Biochemist: The starting design is a nanobody against the type I-E CRISPR-associated protein Cse2/CasB from Oceanidesulfovibrio.

The target is: MSNFGQYQNDTDFWEAVTEWRKRLDNDRGQRAELRRARTPVEIICSPAYQRGFVAHMAIKGFPLNADDIKRLAPAAGLLAHVNVFSGKSHFARQLAASNKGSQEVRDLRFKKLMAIEDTDELYLMLMRLIRYLDGSAHVKSLVRGVFWWNENTKRDWALNYYTA

The binder is: QVQLVETGGGLVQAGGSLRLSCAASGSTSNLKFMGWFRQAPGKEREFVATIYWDRGKTYYADSVKGRFTISRDNGKNMVYLQMHSLKPEDTAIYYCAAERKGDYSSPNPVNYWGQGTQVTVSS

A model of the two together, with the target as the first chain:
Amino acid sequence: MSNFGQYQNDTDFWEAVTEWRKRLDNDRGQRAELRRARTPVEIICSPAYQRGFVAHMAIKGFPLNADDIKRLAPAAGLLAHVNVFSGKSHFARQLAASNKGSQEVRDLRFKKLMAIEDTDELYLMLMRLIRYLDGSAHVKSLVRGVFWWNENTKRDWALNYYTA
Amino acid sequence: QVQLVETGGGLVQAGGSLRLSCAASGSTSNLKFMGWFRQAPGKEREFVATIYWDRGKTYYADSVKGRFTISRDNGKNMVYLQMHSLKPEDTAIYYCAAERKGDYSSPNPVNYWGQGTQVTVSS
């Protein structure tokens, strides 16, 4: 059972996550290590994740158990690609509001995202989408979405996308 | 710069109580959190409890929940760890720790450590 269920309702938890990401700006080696990973397993096995993100969260008062470590690994890897913390717009709303390409192309890409079931495929798709948004991401919705990529999450993302 | 000094450590029987104190001095106006960590012989330093300065919100390691209470005295830059129902596995050097707001230059969020105070719980 994960501790993330409780943590994700805590403002201090999200501040700790974003502070960790800001610290990566001053540790190019760790950031590069996370950015090279192509799968969540590569993140889990990475010293930058275990001695970086996991240790940081424990120090901030949010120790991660084995389930948390496994399921937050793709989120930590994706955040290494984020340059700008979008303040208010859900990540799916960011995708809908992009001025890049036609609406038909954007909608097709979103439908492809919603069809993904495999965590490794999801990781690579979200990495590309962060790049598409010029490294801008709403941290909370992105991390929650990766942690719980289920039907309820997909409905929430679709609502945010199609009501943008 | 901030200096942290722990007091209150000692020897206590299992089931007993101790209160640790940490006095912070120096440039203390920009702290984000203060907290307690501990290190038993041969083990990694581990989180025990923390208090976030702005909101006063507290967090505890699962192993100490319900037994330990962290608190602060706003007027004296003091942080306390009240420990009850102590067990032999609580034996460790206890360190006071603090983080400055907005200092992301280091991979480690703790900017200041105290010297540590020994807590020994005998059976």

How does it sit?

Structural biologist: All structures and binding changes here are computed, with none measured, and numbering is sequential along each chain. The binder's CDR2 loop faces the target's acidic Asp10 and Asp12, while CDR1 reaches Glu15, Glu19 and Lys60. CDR3 lies against the target helix carrying Arg23, and framework phenylalanines rest on target Ile59, Gly61 and Pro63.

Biochemist: Binder Tyr52 lies against target Asp12 and hydrogen-bonds to the Lys60 backbone. Is binding gained or reduced with p.Tyr52Asp?

Structural biologist: Greatly reduced, in the prediction, and the variant cannot be placed reliably. Losing the ring and bringing a negative charge near target Asp12 could both contribute.

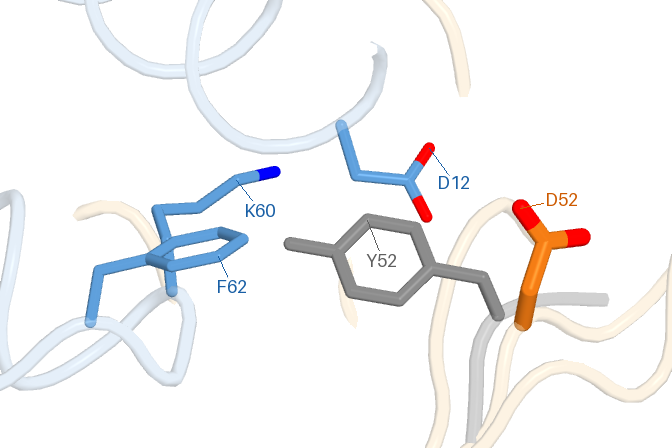
Binder p.Tyr52Asp overlaid on the parent pose near target Asp12, Lys60 and Phe62, with the old side chain gray, the new one orange and target residues blue. These views use one predicted model apiece and draw its polar contacts as dashes; a bond that most other predictions lack is treated as absent in the text.

Biochemist: Binder Pro107, in CDR3, only grazes target Arg23, Asp27 and Gln30. What happens with p.Pro107Leu?

Structural biologist: Predicted binding increases. Leucine nestles against those residues and target Leu24, probably filling space that proline leaves open. This variant becomes the parent sequence, the one we build on and compare against.

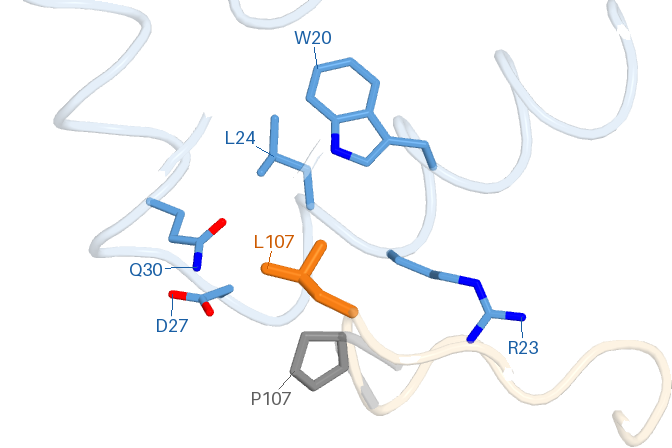
Binder p.Pro107Leu beside target Arg23, Leu24, Asp27 and Gln30.

Biochemist: Binder Leu107 now covers that patch, and Phe33 in CDR1 rests on target Lys60. Does p.Phe33Asp with p.Leu107Ile make binding less effective?

Structural biologist: Yes, less effective, as modelled. Binder Asp33 forms a salt bridge with target Lys60, while the isoleucine meets target Trp20, Arg23 and Leu24 but leaves Asp27 and Gln30. Either the missing ring or the altered branching could be responsible.

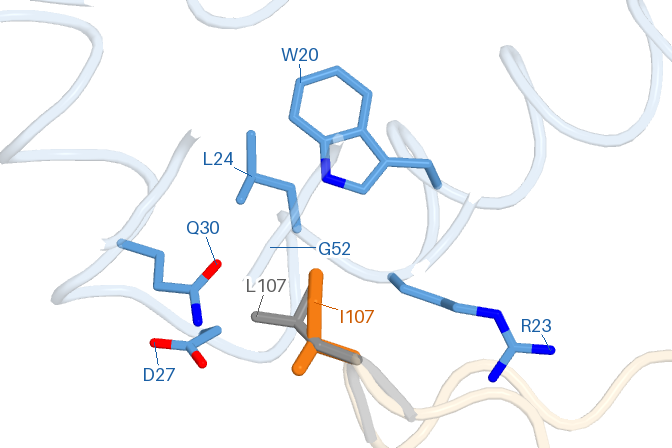
Binder p.Leu107Ile beside target Trp20, Arg23, Leu24, Asp27 and Gln30.

Biochemist: Back to binder Tyr52, against target Asp12 and Lys60. Would you estimate that p.Tyr52Val strengthens, weakens or preserves binding?

Structural biologist: Weakens it sharply, by this estimate. Valine hardly reaches target Asp12 and loses the hydrogen bond, and binder Tyr59 stops packing against target Asp10 and Asp12. A small hydrophobic group seems a poor replacement for tyrosine's reach and hydroxyl.

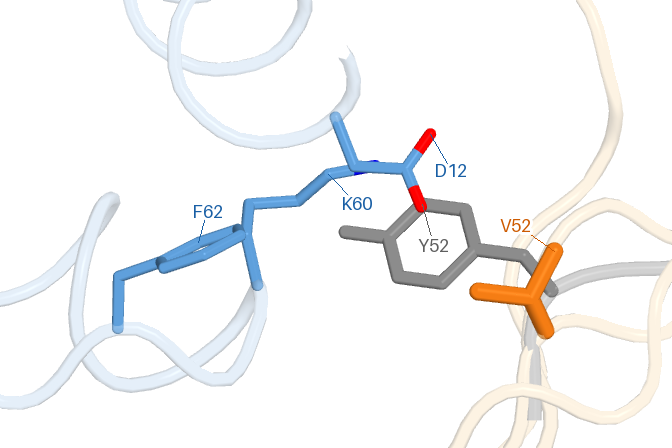
Binder p.Tyr52Val near target Asp12, Lys60 and Phe62.

Biochemist: In CDR3, binder Tyr104 lies across target Glu19, Lys22 and Arg23, with its backbone hydrogen-bonded to Asn26. What's the verdict on p.Tyr104Gly?

Structural biologist: Unfavourable, with much weaker predicted binding and no dependable placement. Glycine removes the ring covering those long side chains and may also loosen the loop.

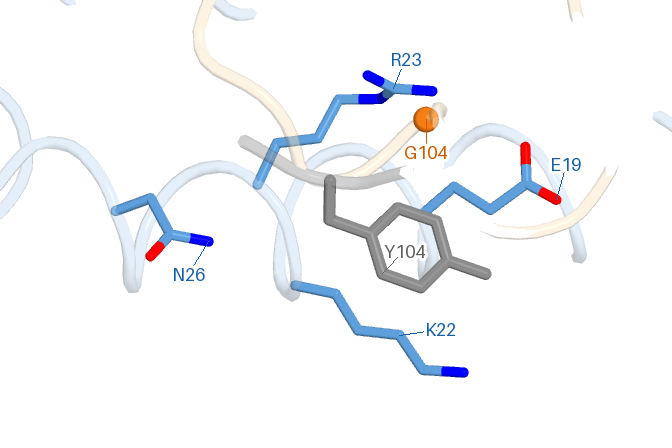
Binder p.Tyr104Gly overlaid on the parent pose near target Glu19, Lys22, Arg23 and Asn26.

Biochemist: Binder Glu99, in CDR3, forms salt bridges with target Arg23 and Lys60, and binder Leu107 covers the target's Leu24 patch. True or false: p.Glu99Asp with p.Leu107Pro would favour binding.

Structural biologist: False; the pair is predicted to disfavour it strongly. Aspartate keeps the salt bridges but no longer packs against target Lys60, and proline rests on target Asn26 instead of the patch. Undoing the helpful leucine probably explains some of the loss, but aspartate's share is unknown.

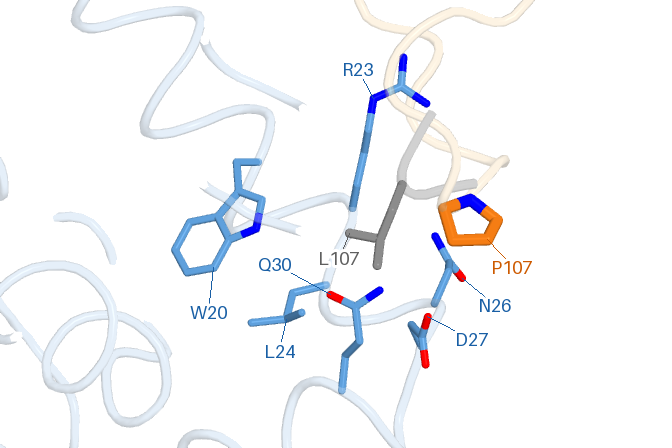
Binder p.Leu107Pro beside target Arg23, Leu24, Asn26, Asp27 and Gln30.

Biochemist: Is binding gained or reduced with p.Tyr104Gln, which replaces the binder's ring over target Glu19, Lys22 and Arg23?

Structural biologist: Predicted binding is heavily reduced, and the binder's position becomes uncertain. Glutamine has length, but presumably lacks the broad face this helix surface suits.

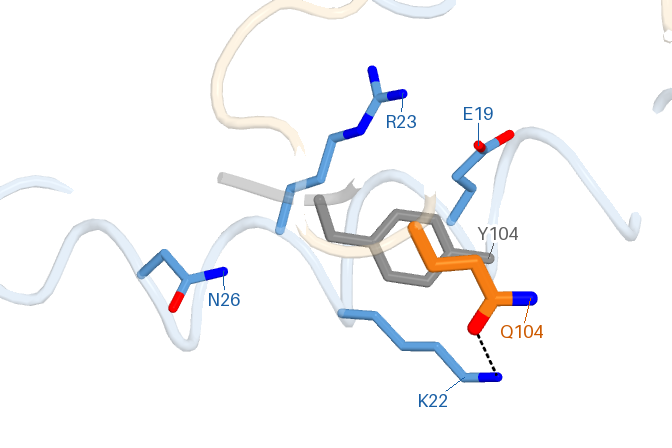
Binder p.Tyr104Gln near target Glu19, Lys22, Arg23 and Asn26.

Biochemist: Suppose p.Tyr52Arg and p.Leu107Pro come together, replacing the binder's tyrosine at target Asp12 and Lys60 and its leucine at target Leu24. What happens?

Structural biologist: Computed binding falls steeply. Arginine pairs with target Glu15 but loses tyrosine's contacts, and proline merely brushes its patch. The new salt bridge apparently cannot offset those losses.

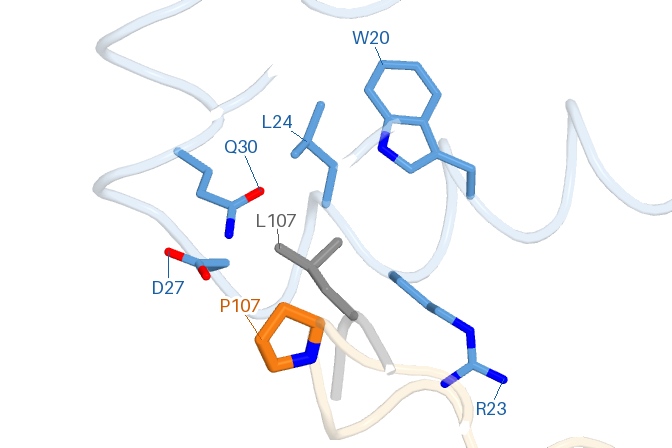
Binder p.Leu107Pro near target Trp20, Arg23, Leu24, Asp27 and Gln30.

Biochemist: Binder Tyr59, in CDR2, hydrogen-bonds to target Asp10 and Asp12 and lies against them, Gly61 and Phe62. Does p.Tyr59Arg render the binder less effective?

Structural biologist: Yes, binding is expected to weaken. Arginine gains a salt bridge to target Asp10 and a hydrogen bond to the Gly61 backbone, but leaves Asp12. Binder Tyr52 also loses its bond to target Lys60, so matching charges may come at the expense of local fit.

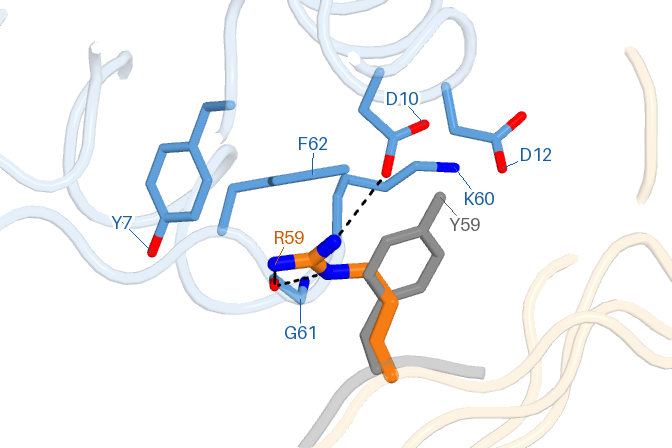
Binder p.Tyr59Arg among target Asp10, Asp12, Lys60, Gly61 and Phe62.

Biochemist: What's your best estimate for p.Tyr104Glu, where the binder's tyrosine spans target Glu19, Lys22 and Arg23?

Structural biologist: It greatly weakens predicted binding, leaving no trustworthy arrangement. Although basic target residues are nearby, a negative charge seems unable to stand in for aromatic packing.

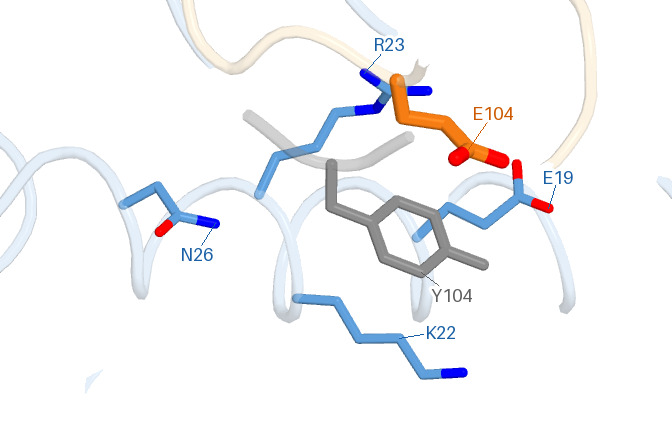
Binder p.Tyr104Glu overlaid on the parent pose beside target Glu19, Lys22, Arg23 and Asn26.

Biochemist: Binder Lys57, in CDR2, forms a salt bridge with target Asp10, while Asn108, in CDR3, skims target Arg23 and Ile59. What's the verdict on p.Lys57Arg with p.Asn108Phe?

Structural biologist: Unfavourable, with weaker modelled binding. Arginine pairs with target Asp10 and Asp12, and phenylalanine meets target Ile59 while its backbone bonds to Arg23. However, binder Phe47 comes away from target Gly61 and Pro63, and binder Tyr52 from target Asp12. The pair may shift how the nanobody sits.

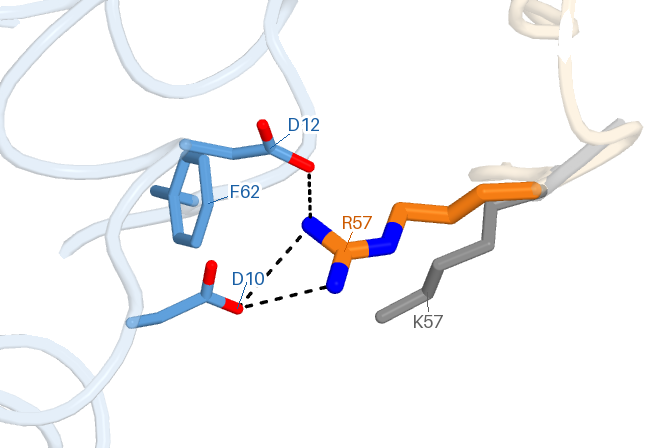
Binder p.Lys57Arg near target Asp10, Asp12 and Phe62, with the parent overlaid on the variant's pose.

Biochemist: Binder Ser105 just reaches target Asn26, and binder Leu107 sits on the patch around target Leu24. True or false: p.Ser105Tyr with p.Leu107His would favour binding.

Structural biologist: False; predicted binding is far weaker. No reliable pose emerges, so contacts cannot tell us whether added bulk or the loss of leucine matters more.

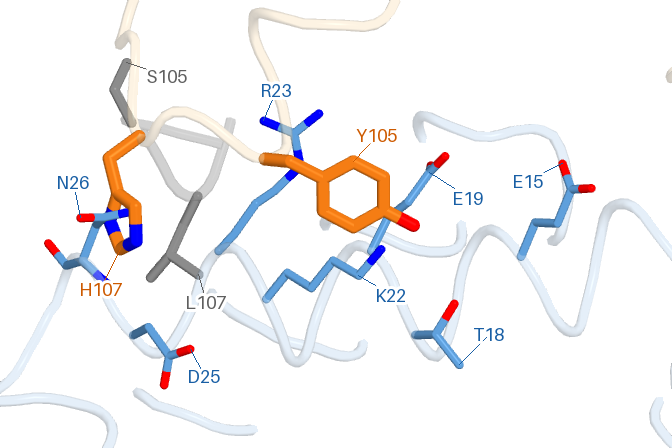
Binder p.Ser105Tyr and p.Leu107His overlaid on the parent pose near target Glu19, Lys22, Arg23 and Asn26.

Biochemist: Binder Tyr59 bonds to target Asp10 and Asp12, and binder Leu107 touches target Arg23, Leu24, Asp27 and Gln30. Is binding gained or reduced with p.Tyr59Trp plus p.Leu107Met?

Structural biologist: Neither; it's predicted to be about unchanged, so the parent sequence stays. Tryptophan keeps target Gly61 and Phe62 but loses the aspartates, methionine keeps all but Gln30, and binder Lys57 gains a salt bridge to target Asp12. Similar side chains may be tolerated, or their effects may cancel.

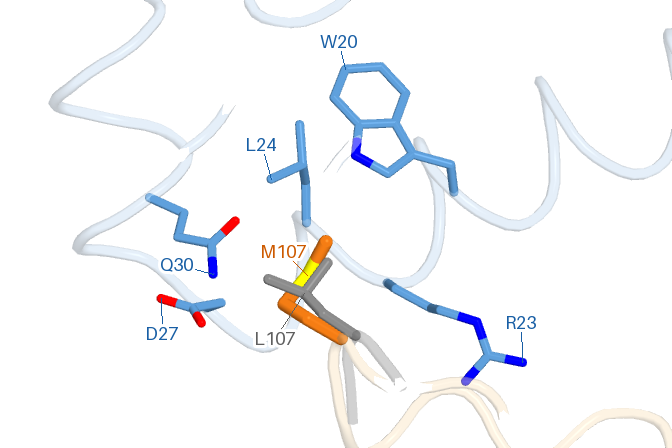
Binder p.Leu107Met beside target Arg23, Leu24, Asp27 and Gln30.

Biochemist: The backbone of binder Ser106 bonds to target Arg23, which binder Leu107 also touches. What happens with p.Ser106Asp and p.Leu107Asn?

Structural biologist: Expected binding drops a long way, with no convincing placement. Asparagine may pack poorly against target Leu24, or aspartate may disturb the loop; this variant cannot separate them.

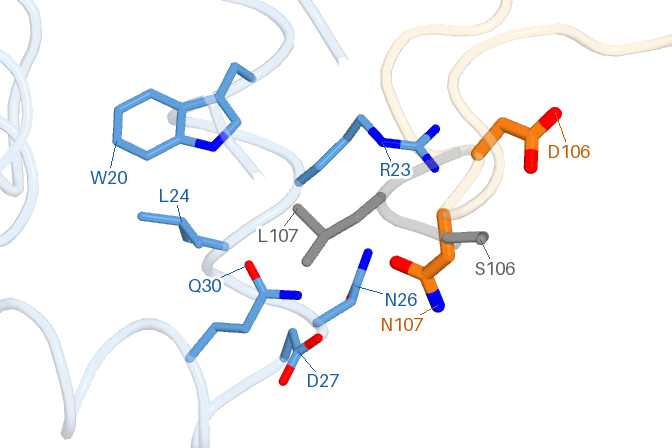
Binder p.Ser106Asp and p.Leu107Asn near target Arg23, Leu24, Asn26 and Asp27.

Biochemist: In CDR2, binder Thr50 scarcely meets target Lys60 and Gly61, while binder Lys57 pairs with target Asp10. Does p.Thr50Asn with p.Lys57Arg make binding less effective?

Structural biologist: No, more effective, by prediction, and both join Leu107 in the parent sequence. Asparagine hydrogen-bonds to the target's Lys60 backbone and arginine keeps the salt bridge, though binder Phe47 leaves target Pro63. The added bond is a plausible reason, but neither substitution appears alone.

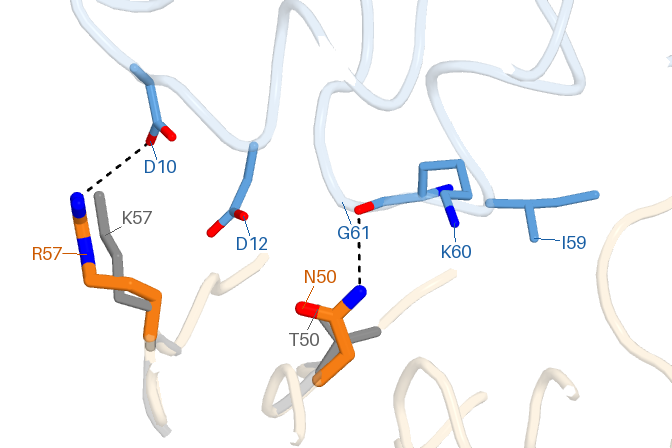
Binder p.Thr50Asn and p.Lys57Arg near target Asp10, Asp12, Lys60 and Gly61.

Biochemist: In this parent sequence, Tyr52 rests on target Asp12 and Lys60 and still bonds to the latter's backbone. Does p.Tyr52Asn strengthen, weaken or preserve binding?

Structural biologist: Weakens it, by this estimate. Asparagine makes only glancing contact with target Asp12. It can form hydrogen bonds, but is probably too short to make this one.

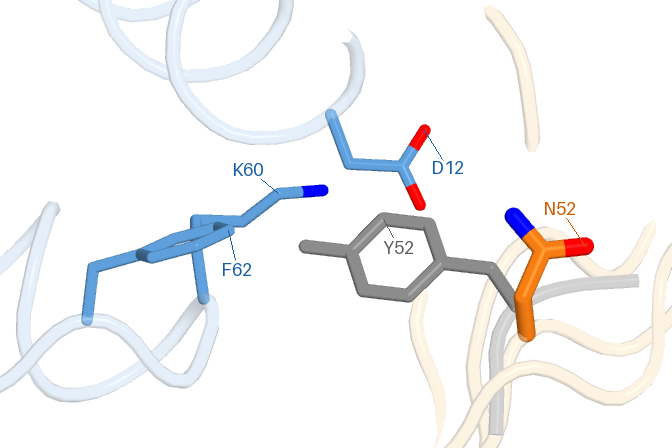
Binder p.Tyr52Asn near target Asp12, Lys60 and Phe62.

Biochemist: And the verdict on p.Tyr52Asn with p.Tyr59Met, replacing the binder tyrosines that bond to target Lys60 and to target Asp10 and Asp12, respectively?

Structural biologist: Unfavourable, with weaker predicted binding. Binder Asn52 finds no lasting contact, methionine keeps only target Gly61 and Phe62, and binder Asn50 loses its hydrogen bond. Binder Arg57 gains a salt bridge to target Asp12, apparently too little to compensate.

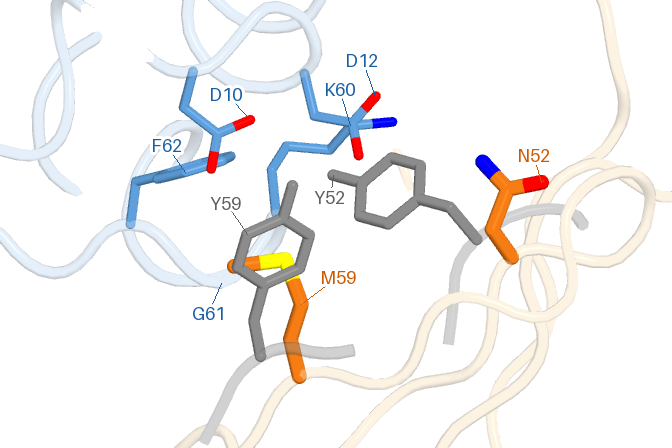
Binder p.Tyr52Asn and p.Tyr59Met among target Asp10, Asp12, Lys60, Gly61 and Phe62.

Biochemist: Binder Arg57 forms a salt bridge with target Asp10. True or false: relative to the parent sequence, p.Arg57Asp would favour binding.

Structural biologist: True, according to the prediction, so it is carried forward. Yet aspartate gives up the salt bridge and sits near the like charges of target Asp10 and Asp12, and binder Tyr52 loses its packing against target Lys60. The contacts don't explain this gain.

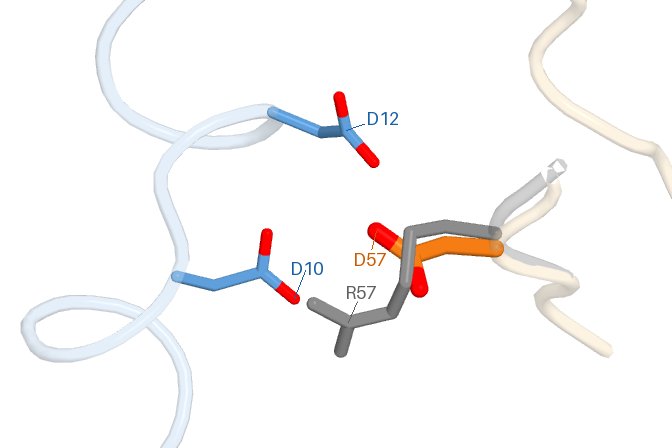
Binder p.Arg57Asp beside target Asp10 and Asp12.

Biochemist: Which design comes out best overall?

Structural biologist: The one carrying p.Thr50Asn, p.Lys57Asp and p.Pro107Leu relative to the start. Its predicted binding is far better than the starting design's, and its interface is modelled with confidence.

Its sequence is: QVQLVETGGGLVQAGGSLRLSCAASGSTSNLKFMGWFRQAPGKEREFVANIYWDRGDTYYADSVKGRFTISRDNGKNMVYLQMHSLKPEDTAIYYCAAERKGDYSSLNPVNYWGQGTQVTVSS

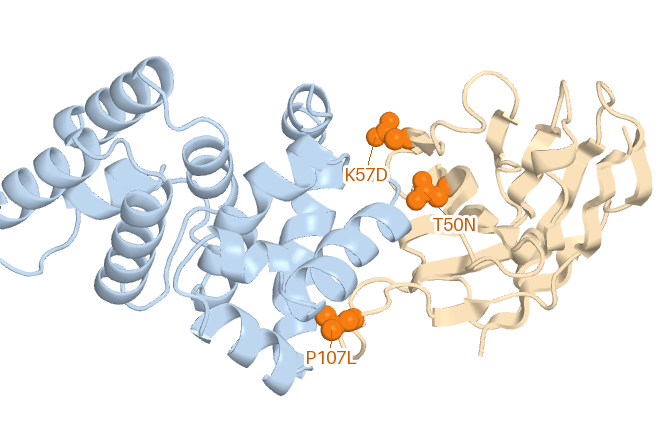
The whole final complex, with the target pale blue, the binder pale orange and side chains that differ from the start as orange spheres.

Biochemist: So what does this target want from a binder?

Structural biologist: The predictions favour keeping binder Tyr104 across target Glu19, Lys22 and Arg23, and binder Tyr52 between target Asp12 and the Lys60 backbone. Every variant replacing either fares worse. They also favour an aromatic ring at binder position 59, over target Gly61 and Phe62, and leucine at 107, against target Arg23 and Leu24. Tryptophan and methionine at those respective positions are tolerated together.

Binder Asn50, reaching the target's Lys60 backbone, belongs to the favoured design, though its own contribution is unresolved. At binder position 57, aspartate is preferred over arginine for reasons that remain unclear. Above all, the predictions argue against shrinking the interface tyrosines, returning to proline at 107, or trading a well-seated ring for a charge simply because an opposite charge lies nearby.